# A minibinder on the strand-and-loop face of maltose O-acetyltransferase

The surface covered by this binder is a broad face of maltose O-acetyltransferase from Lactobacillaceae, formed by short neighbouring strands and the loops between them. Nonpolar side chains, including a tryptophan, line the strands, and many of the surrounding loop residues are polar. The binder is a helical protein of 66 residues.

Target sequence: MTEIDKLKNRDWYYFLDDEVAARKAFAATKCAEFNAISPSNPDQQMQKAKELLGSYGERLSLQAPIHFDYGKNIHVGNDFLSNYSLTILDMAPVTIGNHVMIGPNVDIYTVNHPMTAAGRRQYLAKALPVTIGNDVWIGGHVSITPGVTIGNNVVIAAGAVVTKDVPDNTLVGGVPAKVIHSLVEK

Starting binder sequence: MSTRERFRELARRWAFERGMDLNEEEVDVLMQAFASFSLAQKERIIEKSGGDPANFWEAMREVMLS

In the starting complex, binder helix 1 and the loop after it lie against the target's N153, V155 and H181. Helix 2 runs from the target's I180 and L171 to W137, and helix 4 covers W137, M101 and L81. All structures here are computed, and every statement about binding rests on a prediction for the interface, not on a measurement. Each trial mutates the best design so far, called the parent, and is compared with it.

## Helices 1 and 2 and their connecting loop

Trial 1 makes R4Y, which is predicted to be advantageous. Position 4 lies near the start of binder helix 1, and neither arginine nor tyrosine holds a steady contact with the target there. Elsewhere, binder L30 loosens from the target's L171, and the backbone hydrogen bond between binder Q32 and target A158 is lost. These changes do not explain the gain, which may arise indirectly within the binder. R4Y is carried forward in the new parent.

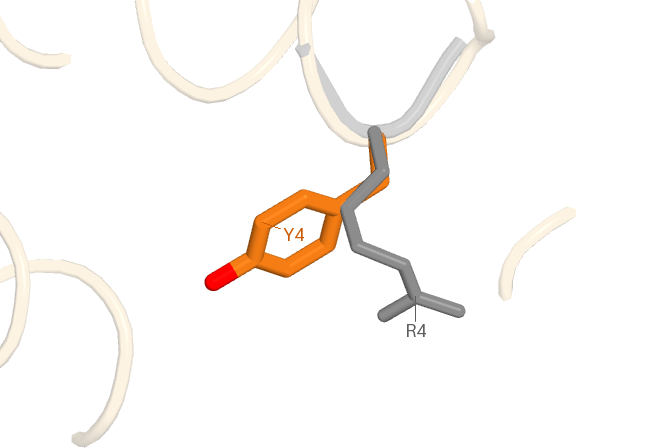
R4Y with no target residue close enough to draw, in close-up colours of gray for the old side chain, orange for the new one and blue for any target residues. Dashes in these pictures mark polar contacts in a single prediction; the text counts only contacts that most of the models share.

With Q32E, trial 2 is expected to give a much weaker binder. The parent's Q32, in helix 2, only grazes the target's A157 and A158. The glutamate variant regains the backbone hydrogen bond to A158 and the packing of binder L30 on L171, but binder M20 loses the target's N153 and N169. A negative charge may be poorly accommodated beside these alanines, although the mixed contact changes do not account for so large a drop. The parent keeps Q32.

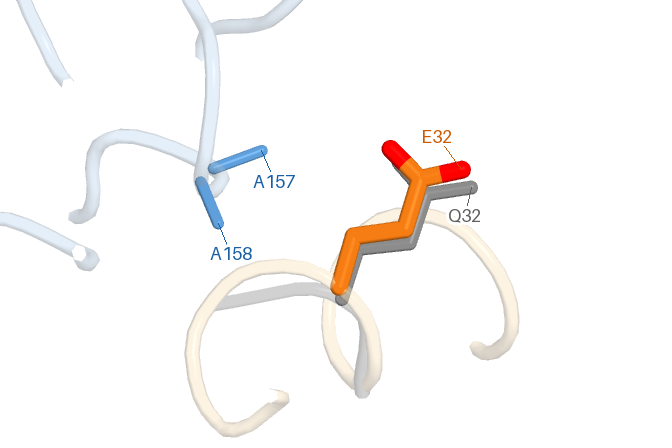
Q32E beside target residues A157 and A158.

M20Y, in trial 3, is predicted to be severely damaging. In the loop after helix 1, the binder's flexible methionine fits against the target's N153, N169, T170 and H181. Tyrosine leaves this site and rests on S182 and L183. Binder R18 also loses its backbone hydrogen bond to N153, and binder E26 its hydrogen bond to H181, while a salt bridge appears between binder R61 and target D79. The hydroxyl-bearing ring probably cannot take the methionine's place, and its displacement seems to unsettle the neighbouring bonds. M20 stays.

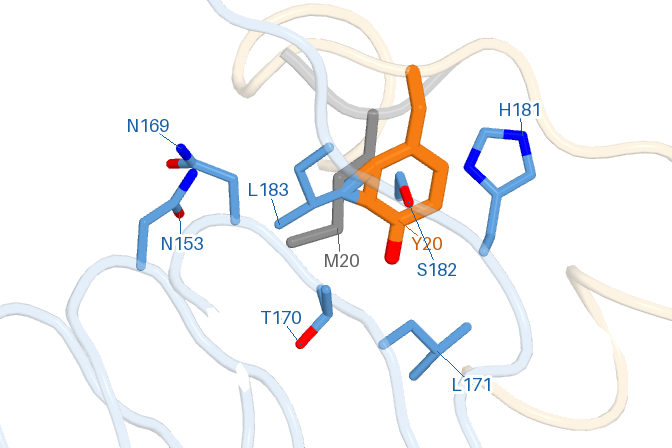
M20Y with target residues N153, N169, T170, L171, H181, S182 and L183.

## The N153 and L81 ends of the interface

Trial 4 combines E17M+M20F+Q32E+L65A, and the variant is expected to be a weaker binder. Binder position 17 has no lasting contact before or after. Phenylalanine at 20 retains the methionine's partners and adds the target's L183, so an aromatic ring as such can occupy this site. E32 only brushes A158. At the end of helix 4, alanine trades the leucine's packing on target L81 for glancing contact with S61, Q63 and L81. The loss is smaller than with Q32E alone, which suggests that the effects do not simply add, but no single mutation can be credited with the difference. None is retained.

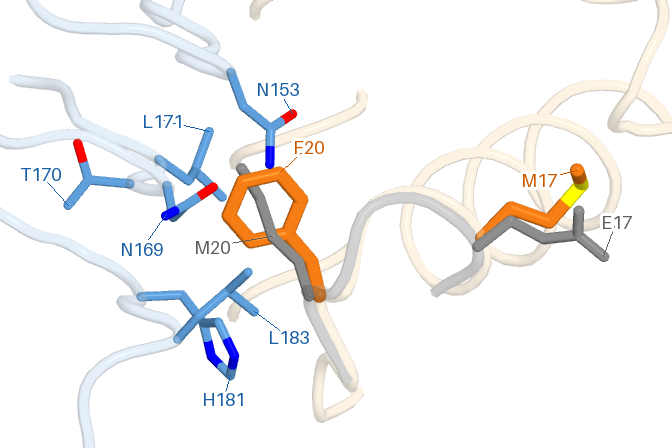
M20F and E17M, with target residues N153, N169, T170, L171, H181 and L183.

For R18V in trial 5, the predicted damage is large. The parent's R18, in helix 1, hydrogen-bonds to the target's N153 through its side chain as well as its backbone. With valine, the binder has no reliably modelled placement on the target. Valine lacks arginine's reach and side-chain hydrogen-bond donors, and its branched shape is less suited to a helix, so the loss of a polar anchor is a plausible cause. The parent is unchanged.

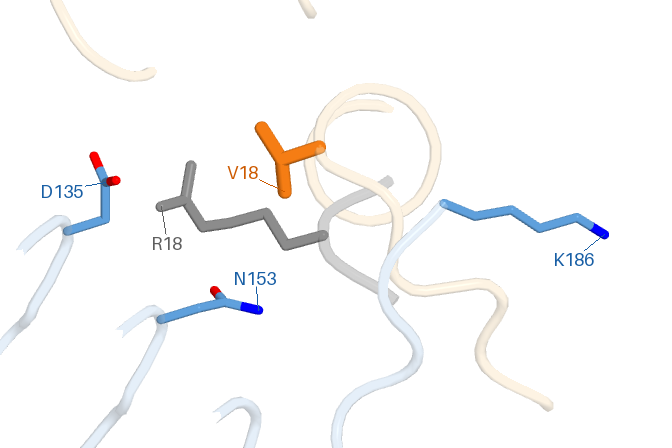
R18V near target residues D135, N153 and K186.

Trial 6 makes L65A on its own and yields what is expected to be a far weaker binder. The binder's leucine packs against the target's L81, whereas alanine scarcely reaches it. No other contact change stands out, so the likely cost is the loss of nonpolar cover over L81. The same mutation was part of the milder trial 4, a further sign that context matters. L65 is kept.

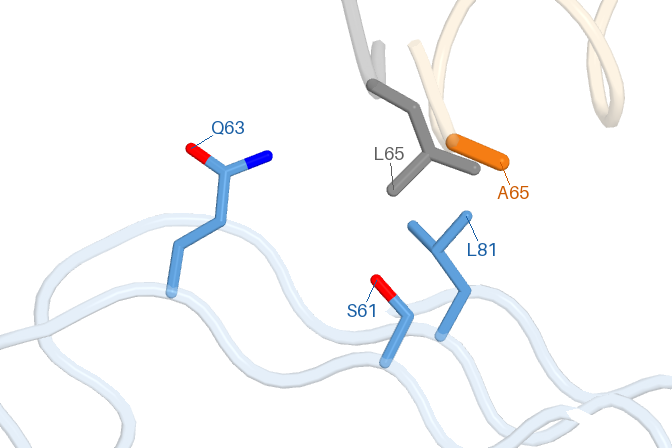
L65A facing target residues S61, Q63 and L81.

R18H, the mutation in trial 7, is predicted to be highly damaging. The binding mode becomes uncertain, leaving no dependable counterpart to the arginine's hydrogen bonds with target N153. Histidine can form hydrogen bonds, but it is shorter, more rigid and usually uncharged. Taken with the valine result, this suggests that polarity alone is insufficient and that length or charge also matters. The variant is set aside.

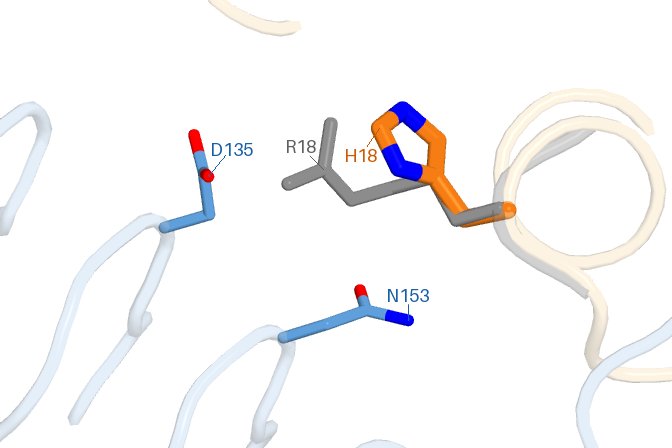
R18H laid onto the parent's pose, with target residues D135 and N153.

In trial 8, M20H+L22E+E58Y+R61K is expected to make a much weaker binder. In the parent, loop residues M20 and L22 both lie on the target's H181, and L22 also covers L171. On helix 4, binder E58 forms a salt bridge with target R59. Binder R61, despite sitting near that like charge, hydrogen-bonds to the backbone of R59 and D79 and extends across L81 and M101. The mutations make the loop more polar, remove the salt bridge's acid and replace the guanidinium with a simple amine. No trustworthy complex emerges, so their contributions cannot be separated, and all are dropped.

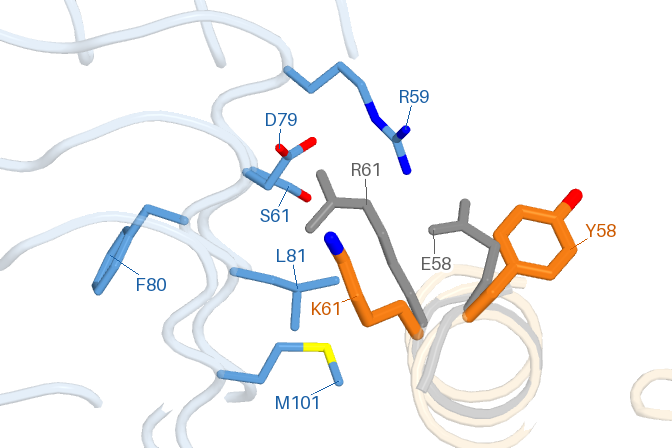
R61K and E58Y laid onto the parent's pose, with target residues R59, S61, D79, F80, L81 and M101.

## The binder's outer surface and the H181 edge

Trial 9 introduces E17K+N23K+D28E+D52N, a combination predicted to be advantageous. Binder positions 17 and 28 lie in helices 1 and 2, and 23 and 52 lie in loops. None is in steady contact with the target in either design, but the backbone hydrogen bond from binder Q32 to target A158 returns. The set makes the binder's net charge more positive, and glutamate generally suits a helix better than aspartate. Either effect could contribute, though neither is isolated. All four mutations join R4Y in the new parent.

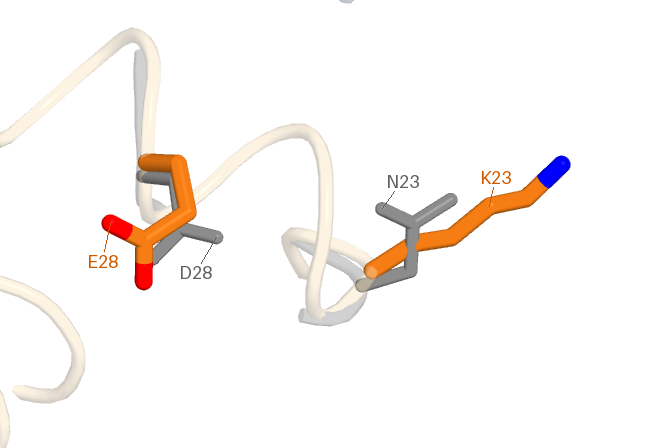
N23K and D28E, with no target residue near enough to be drawn.

The M20V+D21R+E26K+E58A variant of trial 10 is expected to be a far weaker binder. Three of these binder positions surround the target's H181: M20 packs against it, D21 skims it, and E26 hydrogen-bonds to it while resting on I180. The variant shortens residue 20, reverses the charges at 21 and 26, and removes the acid that pairs with target R59. Its position on the target cannot be modelled with confidence. Disruption around H181 is plausible, but the lost salt bridge may matter too. The parent stands.

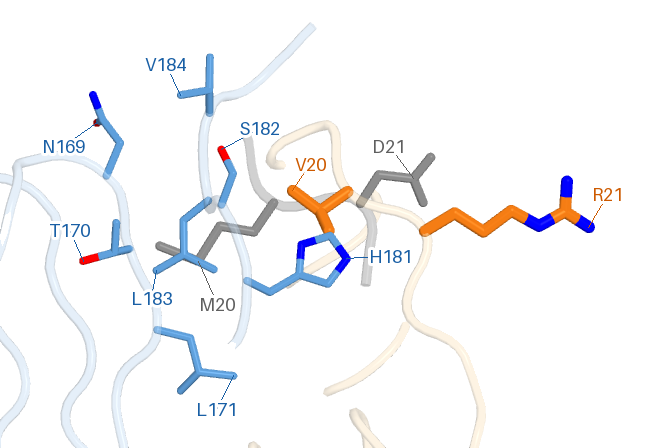
M20V and D21R, with target residues N169 to V184 drawn selectively, including T170, L171, H181 and L183.

## Helix 4 and the patch around W137

Trial 11 changes one residue, M64F, and is predicted to be strongly damaging. The binder's methionine lies among the target's L81, N83 and W137, and with phenylalanine no convincing arrangement of the complex remains. Because the side chain is still nonpolar, shape is the likelier problem: a broad, rigid ring may not fit where a slender chain can bend. M64 is retained.

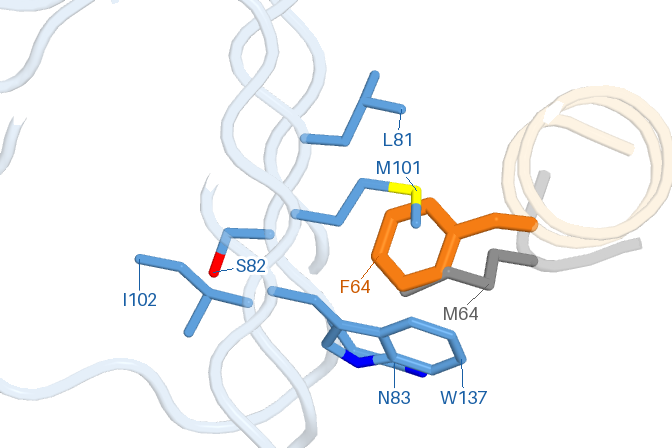
M64F among target residues L81, S82, N83, M101, I102 and W137.

A much weaker binder is also expected from W57Q+R61W+M64W+L65H in trial 12. These positions form the target-facing side of binder helix 4, where W57 covers the target's M101 and W137, and R61, M64 and L65 converge on L81. Polar residues replace nonpolar ones at 57 and 65, while bulky rings replace flexible chains at 61 and 64. The complex is no longer well defined. The result agrees with the single mutations at 64 and 65, but cannot apportion the loss, and the set is discarded.

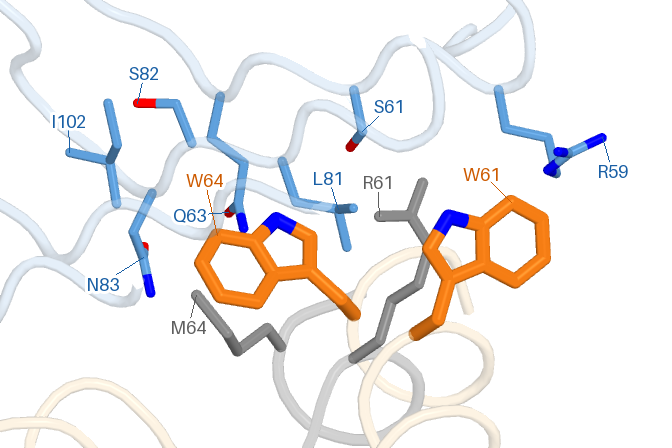
M64W and R61W, with target residues R59, S61, Q63, L81, S82, N83 and I102.

## The region around V155 and N153

L30K, in trial 13, is predicted to be very damaging. The parent's L30, in helix 2, makes only light contact with the target's V155 and L171, yet the lysine variant has no reliable docking position. Lysine would bring a charge into nonpolar surroundings, and it may also disturb the binder's own packing. A light contact therefore need not mark a position that is free to vary. L30 stays.

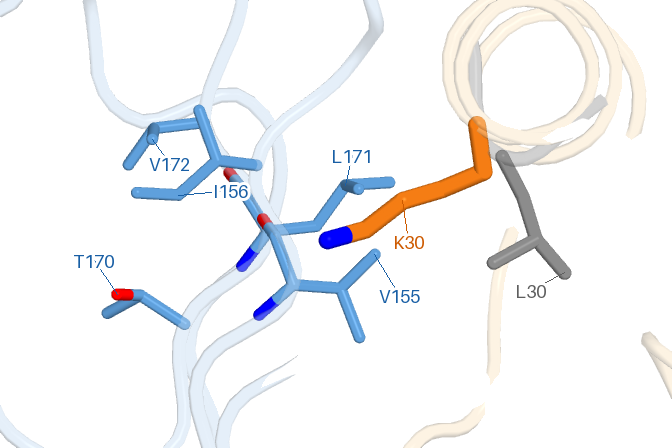
L30K laid onto the parent's pose, with target residues V155, I156, T170, L171 and V172.

Trial 14 brings together R18H+E26F+L30A+Q32G, with a large predicted loss of binding. In this parent, binder R18 hydrogen-bonds to the target's D135 backbone as well as to N153. Phenylalanine cannot reproduce the hydrogen bond from binder E26 to H181, alanine offers less nonpolar bulk than L30, and glycine may loosen helix 2 where Q32 meets A158. The binder's placement is again unresolved. R18H alone was highly damaging in the previous parent, so little can be inferred about the other mutations. None is carried forward.

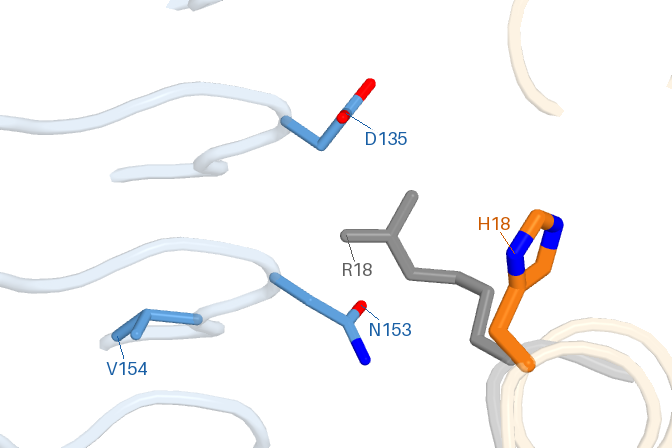
R18H laid onto the parent's pose, with target residues D135, N153 and V154.

In trial 15, R18Y is expected to produce a far weaker binder. The arginine's hydrogen bonds to the target's D135 backbone and N153 give way to a complex that cannot be confidently placed. Tyrosine offers size and a hydroxyl, but lacks arginine's flexibility and charged head. Together with valine and histidine, it points to a site that prefers a long, flexible hydrogen-bond donor. The parent keeps R18.

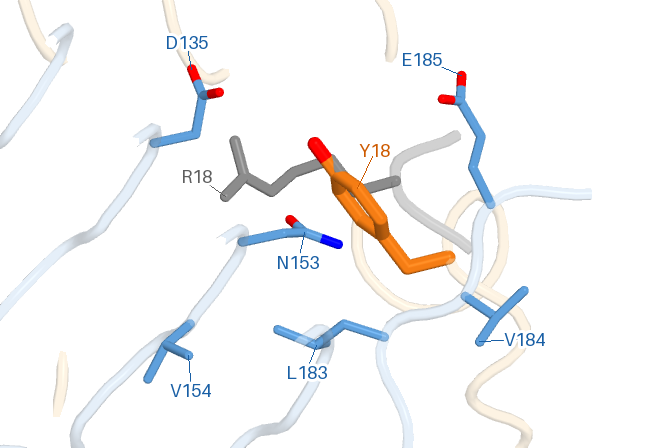
R18Y with target residues D135, N153, V154, L183, V184 and E185.

## The interface as a whole

The best design overall is the trial 9 variant, which differs from the start by R4Y+E17K+N23K+D28E+D52N. It is expected to be a much stronger binder than the starting design, and its interface is modelled with confidence.

Final binder sequence: MSTYERFRELARRWAFKRGMDLKEEEVEVLMQAFASFSLAQKERIIEKSGGNPANFWEAMREVMLS

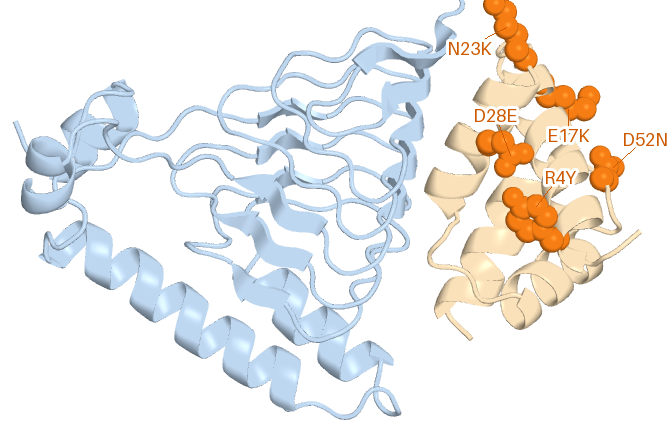
The whole final complex, with the target in pale blue, the binder in pale orange and the side chains that differ from the start as orange spheres.

The predictions favor a nonpolar centre bordered by well-placed polar groups. Binder F34, F37, W57, M60 and M64 cover the target's W137 and M101, while W14, L22 and V29 cover V155, L171 and I180, although most of these were never varied alone. Single mutations support flexible methionines at 20 and 64, leucines at 30 and 65, neutral glutamine at 32, and arginine at 18 to reach N153 and the D135 backbone. Binder E26, E58 and R61 supply polar contacts to the target's H181, R59 and D79, but changed only in combinations.

The predictions disfavor replacing R18 with shorter or aromatic residues, placing tyrosine at 20 or a ring at 64, adding charge at 30 or 32, and shortening L65. The predicted gains all come from positions without steady target contact, so the favored approach is to preserve the contacting side chains and vary the binder's surface away from them.